Target, a putative bacterial pterin-4-alpha-carbinolamine dehydratase: MDHPLKKEELNDAVKILPGWDYLEGRLCSEFQFKNFVQAFSFMTAVALEAEKMNHHPDWSNSFNVVRINLVSHDSDCVTDKDILLARKIQQLATVYQD

Starting binder, an antibody Fv: VH: EVQLVESGGGLVQPKGSLKLSCAASGFILSHYIMNWVRQAPGKGLEWVARIRLKSNNYVTYYADSVKDRFTISRDDSQSMLYLQMNNLKTEDTAMYYCVRFTWAYWGQGTSVTVSS VL: DIQMTQSPASLSASVGETVTITCRASGNVNNELAWFQQKQGKSPQLLVYNAKYFRDGVPSRFSGSGSGTQYSLKINSLQPEDFGSYYCQHTHIPPYTFGGGTKLEIK

The two are predicted to dock like this:
């Protein structure tokens, strides 16, 4: 069960998510890597976590840049699943950007 | 609440220099990619520069029209974004806006006039 | 670099009419396209991001569509507060270029 976050909860969640912007029902981020191999490896790791959660990003990749947008489509807003996935993505980015 | 306040605009002669500042409040600046956008009087919007996070070694991008003359920089500890403008031309006359990552938050702008 | 061609440059319409503003990109922007409204003397306001997602408070009479290189902003049943300038921008890769703008005026 996904729980839509209220404004106060979103503000608190974003404080611990470097590089994420909340944009009216969506969490948005962009990650840059050294090369395509690192970017694609990062995306592969994210895809496995997303499938494990049954919660998938709207995203794109151009060479070494990955742009990610998270929303819970059934509620058309940001929920706790979006925050959880964003935190996992942030952890993975740290691994693959070094 | 998110606020972006630009300052440092003014009247400057061609080939002169000017440094613009953008004070950020209501959010943690070090978490966000930042941009400068400008608008010449009566004209459209033109993206000027972007700077990424410390995790990307503060990589910067510039529009061709300002490359090698303008430098975007940030001081995350003071929540400040900067635009150093050198070798100014009359074509640089514009309102300059500080803009956060996803383009949803704009400052009020600071006016730069380059005139003989 | 990806250039944005916006049309029309100006448009006169009456309250209650429906208008469409278009942007064509010189290369695929993969729906990473924004629409802005700017009232005279004010900073631009983001209306639409990623081609079709609207900021809270944007009236339902606005709709965004398109893909690849062709995008549109449609405003049904124009209201007095809708008049002003509109800009598209791709947000795909640097440089993040804007369309030339559309000035929407009351007839």
């Amino acid at each position: 069960m996904d729980h839509p976050l209220k404004k106060e909860e979103l503000n608190d969640a974003v404080k611990i998510l470097p590089g994420w912007d909340y944009l009216e029902g969506r969490l948005c981020s962009e990650f840059q890597f050294k090369n395509f191999v690192q970017a694609f490896s990062f995306m592969t790791a994210v895809a496995l976590e997303a499938e494990k959660m049954n919660h998938h990003p709207d995203w794109s990749n151009s060479f070494n840049v990955v742009r990610i947008n998270l929303v819970s489509h059934d509620s058309d807003c940001v929920t706790d699943k979006d925050i959880l996935l964003a935190r996992k993505i942030q952890q993975l980015a740290t691994v693959y950007q070094d | 609440e998110v606020q972006l306040v630009e300052s440092g605009g003014g009247l400057v002669q061609p080939k002169g220099s000017l440094k613009l500042s953008c004070a950020a409040s209501g959010f943690i600046l070090s978490h966000y990619i930042m941009n400068w956008v400008r608008q010449a009087p009566g004209k459209g919007l033109e993206w000027v520069a972007r700077i990424r996070l410390k995790s990307n070694n503060y990589v910067t991008y510039y529009a061709d029209s300002v490359k090698d003359r303008f430098t975007i920089s940030r001081d995350d500890s003071q929540s400040m974004l900067y635009l150093q403008m050198n070798n100014l031309k009359t074509e640089d006359t514009a309102m300059y806006y500080c803009v956060r990552f996803t383009w949803a938050y704009w400052g009020q702008g600071t006016s730069v006039t380059v005139s003989s | 670099d990806i250039q944005m061609t916006q049309s029309p440059a100006s448009l006169s319409a009456s309250v209650g009419e429906t208008v469409t503003i278009t942007c064509r990109a010189s290369g695929n922007v993969n729906n990473e396209l924004a629409w802005f409204q700017q009232k005279q003397g004010k900073s631009p306001q983001l209306l639409v991001y990623n081609a079709k997602y609207f900021r809270d408070g944007v009236p339902s009479r606005f709709s965004g569509s398109g893909s690849g290189t062709q995008y549109s902003l449609k405003i049904n049943s124009l209201q007095p507060e809708d008049f002003g300038s509109y800009y598209c921008q791709h947000t795909h890769i640097p440089p993040y270029t804007f369309g030339g703008g559309t000035k929407l005026e009351i007839k």

The site is mostly a face of strands, carrying acidic Asp21 and Glu30, basic Arg26 and Arg67, polar Ser29 and Gln32, and nonpolar Leu23 and Cys28. Pro18, Gly19 and Glu24 lie in adjoining loops, and Lys15 and Gln97 in helices. Binder residues are prefixed H: (heavy) or L: (light), target residues have no prefix, and numbering is sequential along each chain. All structures and binding effects here are computed, not measured. Each step edits the incumbent, the best design so far.

## Step 1

Would H:Phe101→Ser be likely to compromise the binder's hold on the target? Yes, the predicted hold is far weaker.

In CDR-H3, the phenyl ring rests against Asp21, Ser29 and Glu30. With serine, no reliable pose emerges, which suggests that this small polar side chain cannot replace the ring's broad packing surface. The starting design remains the incumbent.

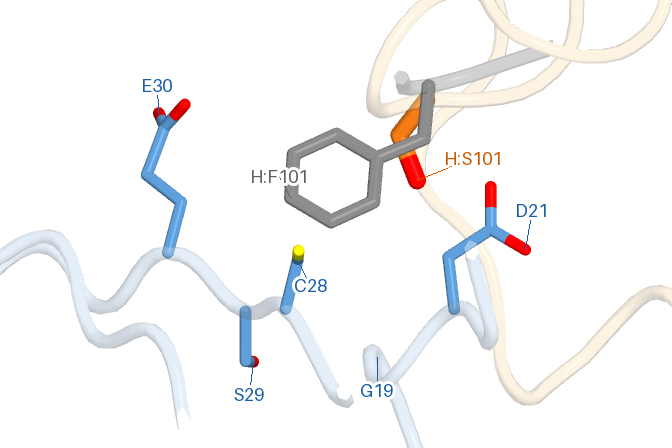
H:Phe101→Ser near Asp21, Ser29 and Glu30, with the old side chain gray, the new one orange and target residues blue. Throughout, dashed lines are the polar contacts of just the one model drawn; the text counts only contacts that most of the models share.

## Step 2

Is the binder weaker or stronger with L:Tyr53→Ile? Stronger, by prediction.

This CDR-L2 position packs against Arg26 both before and after, so the contacts do not explain the gain. A compact, branched side chain may simply fit better beside the arginine. The edit joins the incumbent.

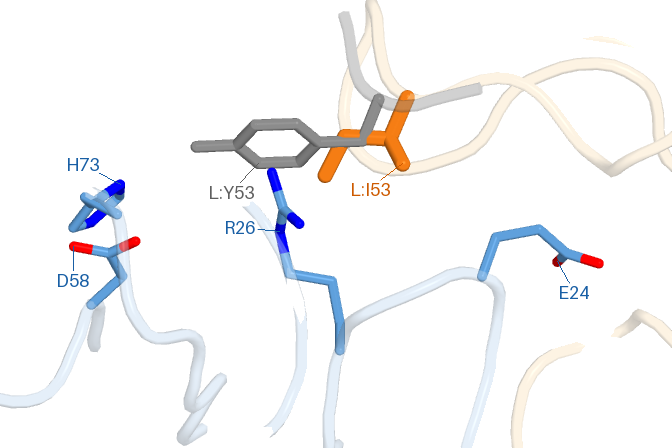
L:Tyr53→Ile with Glu24 and Arg26.

## Step 3

What would you expect H:Phe101→Tyr + L:Thr91→Val to do to binding? They probably weaken it.

Tyrosine keeps the ring's contacts, reaches Cys28 and hydrogen-bonds to the backbone of Ser29 and Glu30. Position L:91, in CDR-L3, only grazes Arg67 either way. Elsewhere, H:Asn56 loses its hydrogen bond to the Gln32 backbone. This pair alone cannot show which edit is responsible, and neither is kept.

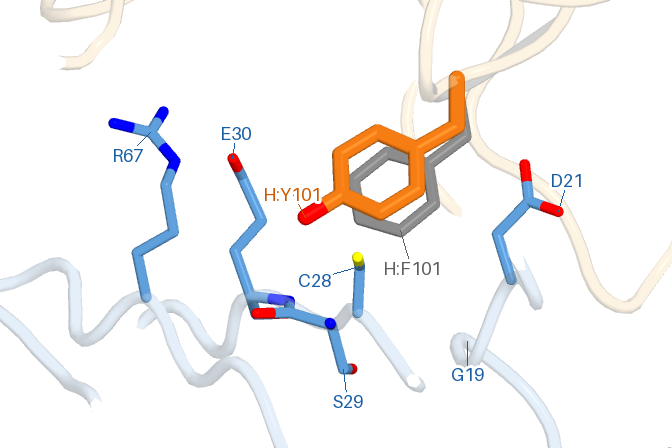
H:Phe101→Tyr with Asp21, Cys28, Ser29 and Glu30.

## Step 4

Is H:Phe101→Tyr on its own likely to loosen the hold? Yes, it probably does.

The same added contacts with Cys28, Ser29 and Glu30 appear, and the setback needs no light-chain edit. A hydroxyl must shed water to enter an interface, and its new hydrogen bonds may not repay that cost here. Phenylalanine stays.

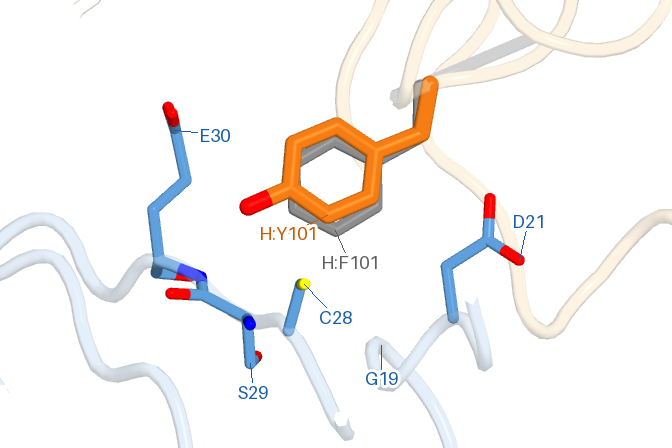
H:Phe101→Tyr alone, beside Cys28, Ser29 and Glu30.

## Step 5

Weaker or stronger: the binder with H:His31→Glu + H:Arg50→Tyr? Far weaker, as modelled.

H:His31, in CDR-H1, lies against Pro18 and forms a backbone hydrogen bond with Gly19, while H:Arg50, in CDR-H2, makes a salt bridge with Glu30. The variant has no dependable pose. Removing a positive charge and adding a negative one plausibly suits this acidic stretch poorly, though the two effects cannot be separated. Both edits are dropped.

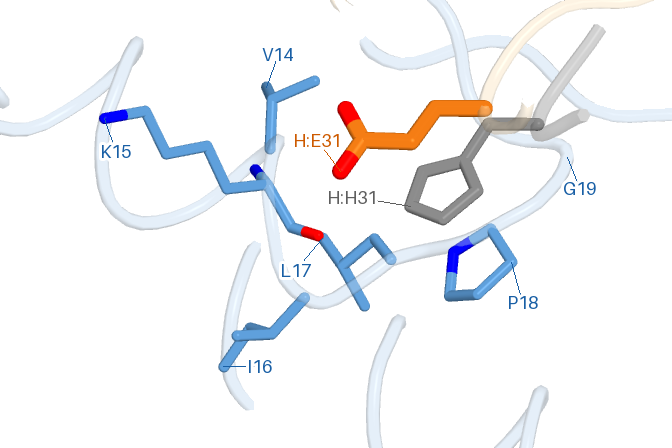
H:His31→Glu with Lys15, Pro18 and Gly19.

## Step 6

What, if anything, should H:Phe101→Val + L:Tyr96→Phe do to binding strength? They are predicted to reduce it greatly.

Valine removes the ring covering Asp21, Ser29 and Glu30, and phenylalanine removes a hydroxyl from a CDR-L3 residue just within reach of Glu30. The binder can no longer be placed with confidence. Step 1 makes the missing ring a suspect, but the light-chain edit may contribute. The incumbent stands.

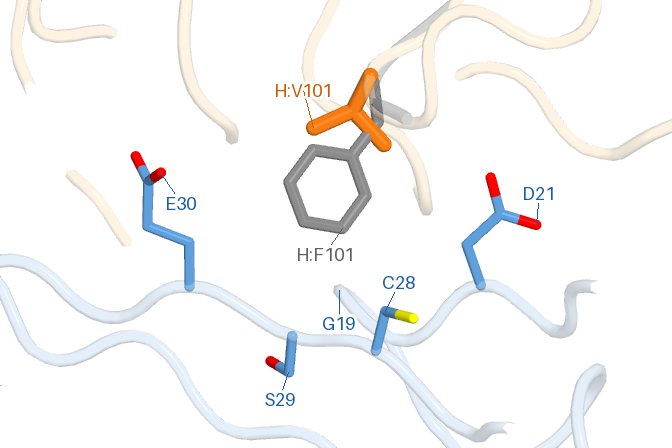
H:Phe101→Val laid onto the earlier design's pose, with Asp21, Ser29 and Glu30.

## Step 7

Would H:Ala104→Tyr + L:Arg55→Pro compromise the hold? Yes, they likely would.

Both new residues pack on Leu23, which the CDR-H3 alanine only brushed. However, L:Arg55 in CDR-L2 gives up its packing and salt bridge with Glu24, and L:Asp56 stops packing there too. Extra nonpolar contact may be a poor trade for that charge pair, although neither edit is isolated. The pair is discarded.

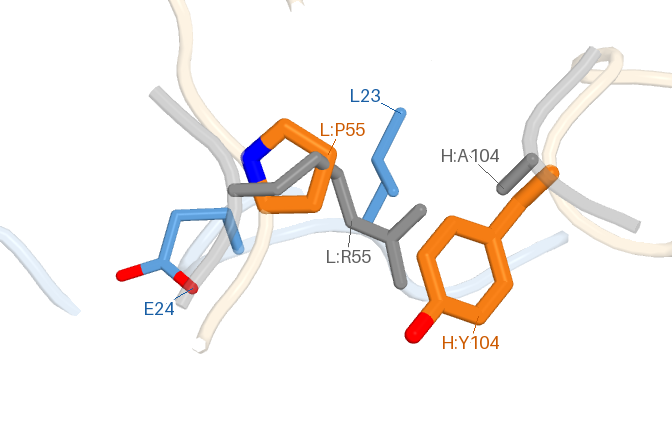
H:Ala104→Tyr + L:Arg55→Pro with Leu23 and Glu24.

## Step 8

Does H:Phe101→Trp + H:Thr102→Ser make a weaker or a stronger binder? A much weaker one, by prediction.

Tryptophan keeps the ring contacts, adds Cys28, and hydrogen-bonds to Asp21 and the Gly19 backbone. Serine retains threonine's hydrogen bond to Asp21 but loses Leu23. Meanwhile, H:Arg52 loses its packing and backbone hydrogen bond at Glu30. The larger ring may disturb its neighbours, but the loss belongs to the pair, and neither edit is kept.

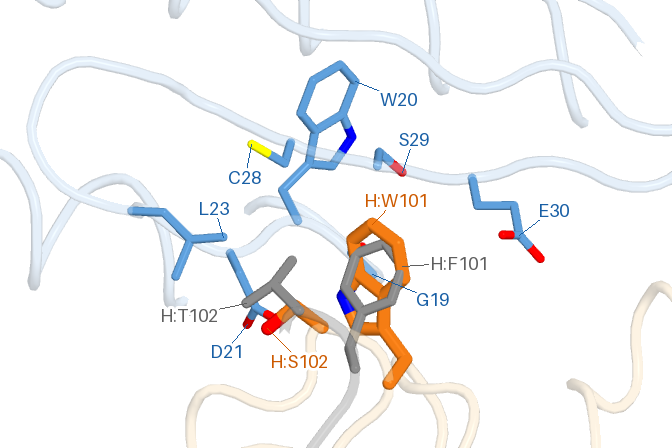
H:Phe101→Trp + H:Thr102→Ser with Gly19, Asp21, Leu23 and Glu30.

## Step 9

What effect on binding would you expect from H:Tyr32→Phe + L:Thr91→Leu? Probably next to none.

The CDR-H1 ring packs on Asp21 with or without its hydroxyl, and leucine remains as marginal to Arg67 as threonine. Packing elsewhere shifts, and hydrogen bonds to the Leu23 and Gln32 backbones disappear. Both substitutions seem tolerated, unless their effects cancel. The incumbent is unchanged.

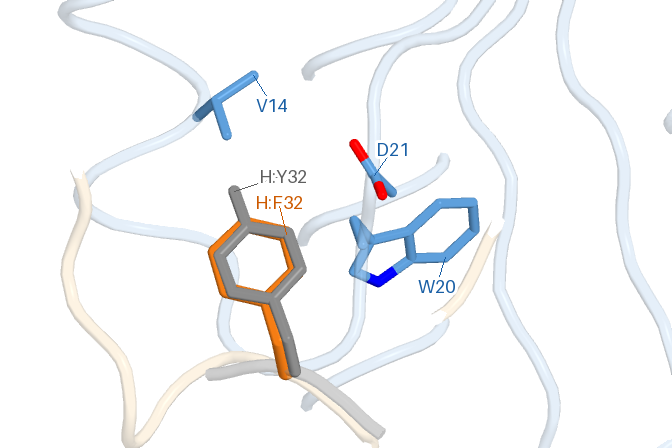
H:Tyr32→Phe with Trp20 and Asp21.

## Step 10

Is the hold likely to suffer from H:Arg52→Tyr + L:Ile53→Tyr? No, it probably stays about the same.

In CDR-H2, tyrosine still packs on Glu30 and Gln32, replacing arginine's salt bridge and backbone hydrogen bond with a hydrogen bond to the Glu30 side chain. The restored L:Tyr53 scarcely reaches Arg26. Since that edit undoes the gain of step 2, H:Tyr52 may be making up the difference. Neither is adopted here.

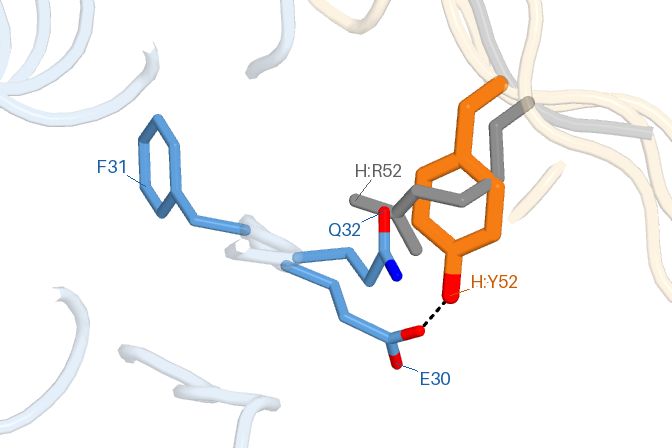
H:Arg52→Tyr with Glu30 and Gln32.

## Step 11

Weaker or stronger with H:Thr102→Ser alone? Weaker, as computed.

Serine keeps the packing and hydrogen bond with Asp21 and even adds a bond through its own backbone. What disappears is contact with Leu23, suggesting that threonine's methyl group supplies useful nonpolar packing alongside the hydroxyl. Threonine stays.

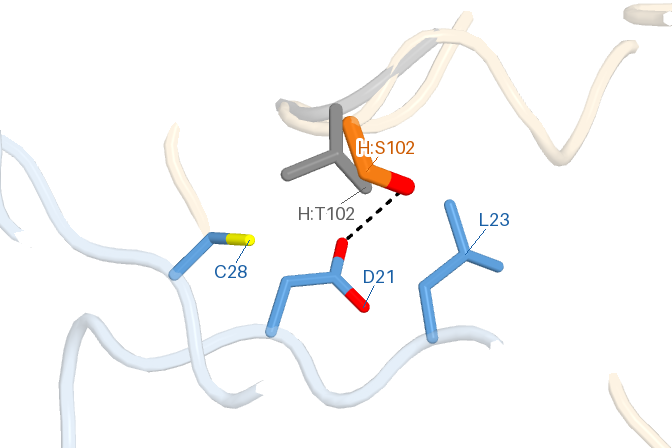
H:Thr102→Ser with Asp21, Leu23 and Cys28.

## Step 12

What should H:Arg52→Tyr + H:Asn56→Thr do to binding? They probably strengthen it.

Tyrosine again hydrogen-bonds to Glu30 and lies against Glu30 and Gln32. Threonine gives up asparagine's bond to the Gln32 backbone and only skims Gln32 and Gln97. Nearby, H:Val59 now packs on Gln32 and H:Ser55 bonds to Gln97, while H:Tyr61 and L:Tyr49 lose contacts.

The result fits the hint from step 10 that a ring suits this spot, perhaps because H:Arg50 already offers Glu30 a positive charge. Neither edit is tested alone, and both enter the incumbent.

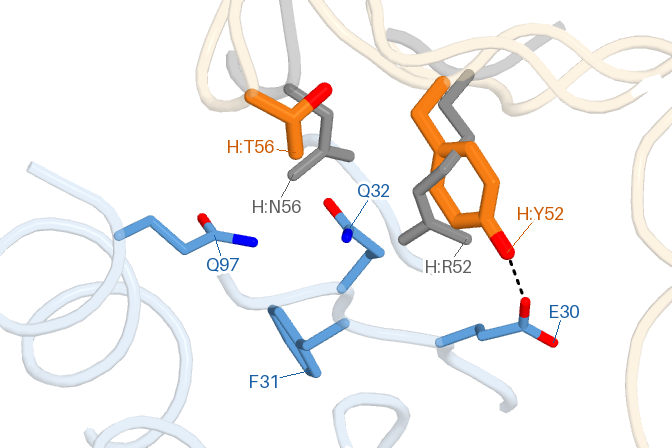
H:Arg52→Tyr + H:Asn56→Thr with Glu30, Gln32 and Gln97.

## Step 13

Would H:His31→Trp + L:Asp56→Arg be likely to weaken the hold? Yes, that is the prediction.

Tryptophan spreads from Pro18 across Lys15, Ile16 and Leu17, keeping the Gly19 backbone bond. In CDR-L2, arginine turns a like-charge encounter with Glu24 into a salt bridge. These apparent benefits leave the outcome unexplained, although H:Thr102 loses Cys28 and L:Thr91 loses its backbone bond to Arg67. Both edits are set aside.

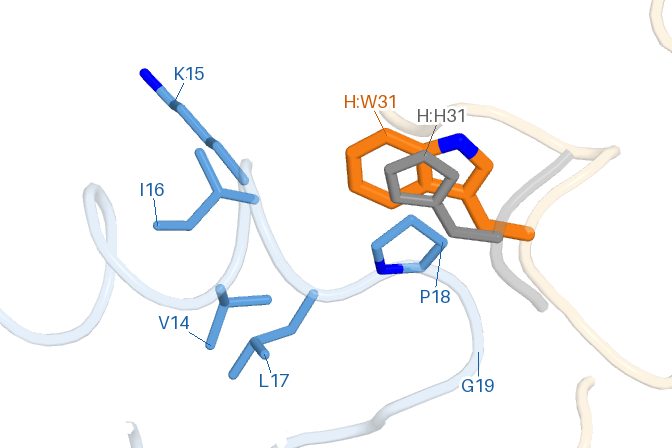
H:His31→Trp with Lys15, Ile16, Leu17 and Pro18.

## Step 14

Is the binder weaker or stronger with L:Phe54→Trp + L:Ile93→Ser? It is predicted to be stronger.

Both positions are peripheral. Either ring in CDR-L2 just grazes Glu24, and the faint CDR-L3 contact moves from Ser62 to Arg67. Elsewhere, L:Ile53 gains packing on Leu23 and Glu24, and H:Thr102 adds a backbone bond to Asp21, while the bonds from H:Ser55 to Gln97 and L:Thr91 to Arg67 are lost. The benefit may be indirect and cannot be assigned to either edit. Both are carried forward.

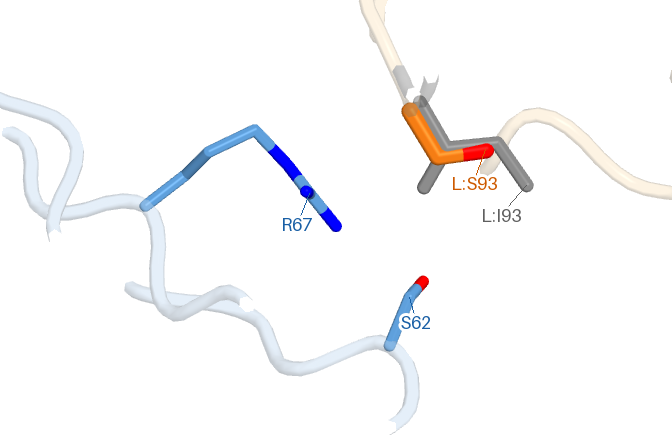
L:Ile93→Ser with Ser62 and Arg67.

## Step 15

What would you expect H:Phe101→Leu to do to the strength of binding? It probably lowers it.

In the incumbent, phenylalanine covers Asp21, Cys28, Ser29 and Glu30, whereas leucine reaches only Asp21. Contact with Leu23 is gained by H:Thr102 and lost by L:Ile53. Being nonpolar is apparently insufficient without the ring's flat shape and reach. The edit is not kept.

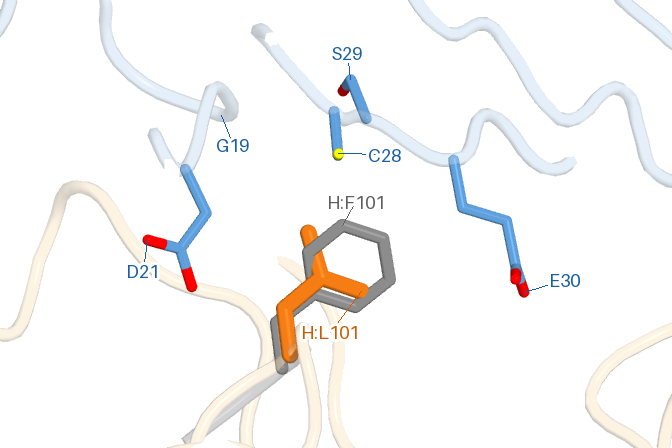
H:Phe101→Leu with Asp21, Cys28, Ser29 and Glu30.

## The resulting design

The overall best comes from step 14 and carries H:Arg52→Tyr + H:Asn56→Thr + L:Tyr53→Ile + L:Phe54→Trp + L:Ile93→Ser. It is predicted to bind far better than the starting design, with a confidently modelled interface.

Its sequences: VH: EVQLVESGGGLVQPKGSLKLSCAASGFILSHYIMNWVRQAPGKGLEWVARIYLKSTNYVTYYADSVKDRFTISRDDSQSMLYLQMNNLKTEDTAMYYCVRFTWAYWGQGTSVTVSS VL: DIQMTQSPASLSASVGETVTITCRASGNVNNELAWFQQKQGKSPQLLVYNAKIWRDGVPSRFSGSGSGTQYSLKINSLQPEDFGSYYCQHTHSPPYTFGGGTKLEIK

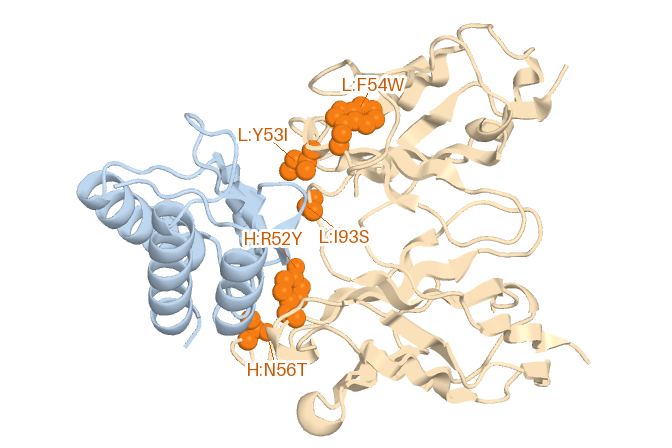
The whole final complex, with the target pale blue, the binder pale orange and side chains that differ from the start as orange spheres.

## What the target wants

At the centre, the predictions favor phenylalanine at H:101, spanning Asp21 and Cys28 through Glu30, with threonine at H:102 offering both a hydroxyl and a methyl group. Every variant with a smaller, larger or more polar residue at H:101 fares worse.

Around this core, the favored design pairs charges: H:Arg100 with Asp21, H:Arg50 with Glu30, L:Arg55 with Glu24 and L:Glu32 with Arg67, though none is tested alone. It also sets H:His31 against Pro18, a tyrosine at H:52 over Glu30 and Gln32, and a branched nonpolar residue at L:53 beside Leu23 and Arg26. H:Thr56, L:Trp54 and L:Ser93 belong to favorable pairs but make little direct contact.

The predictions argue against replacing H:Phe101 or trimming H:Thr102, and for caution in removing H:Arg50 or L:Arg55. Extra bulk, hydrogen bonds or salt bridges should not be assumed to help, since several variants gain them and still lose predicted affinity.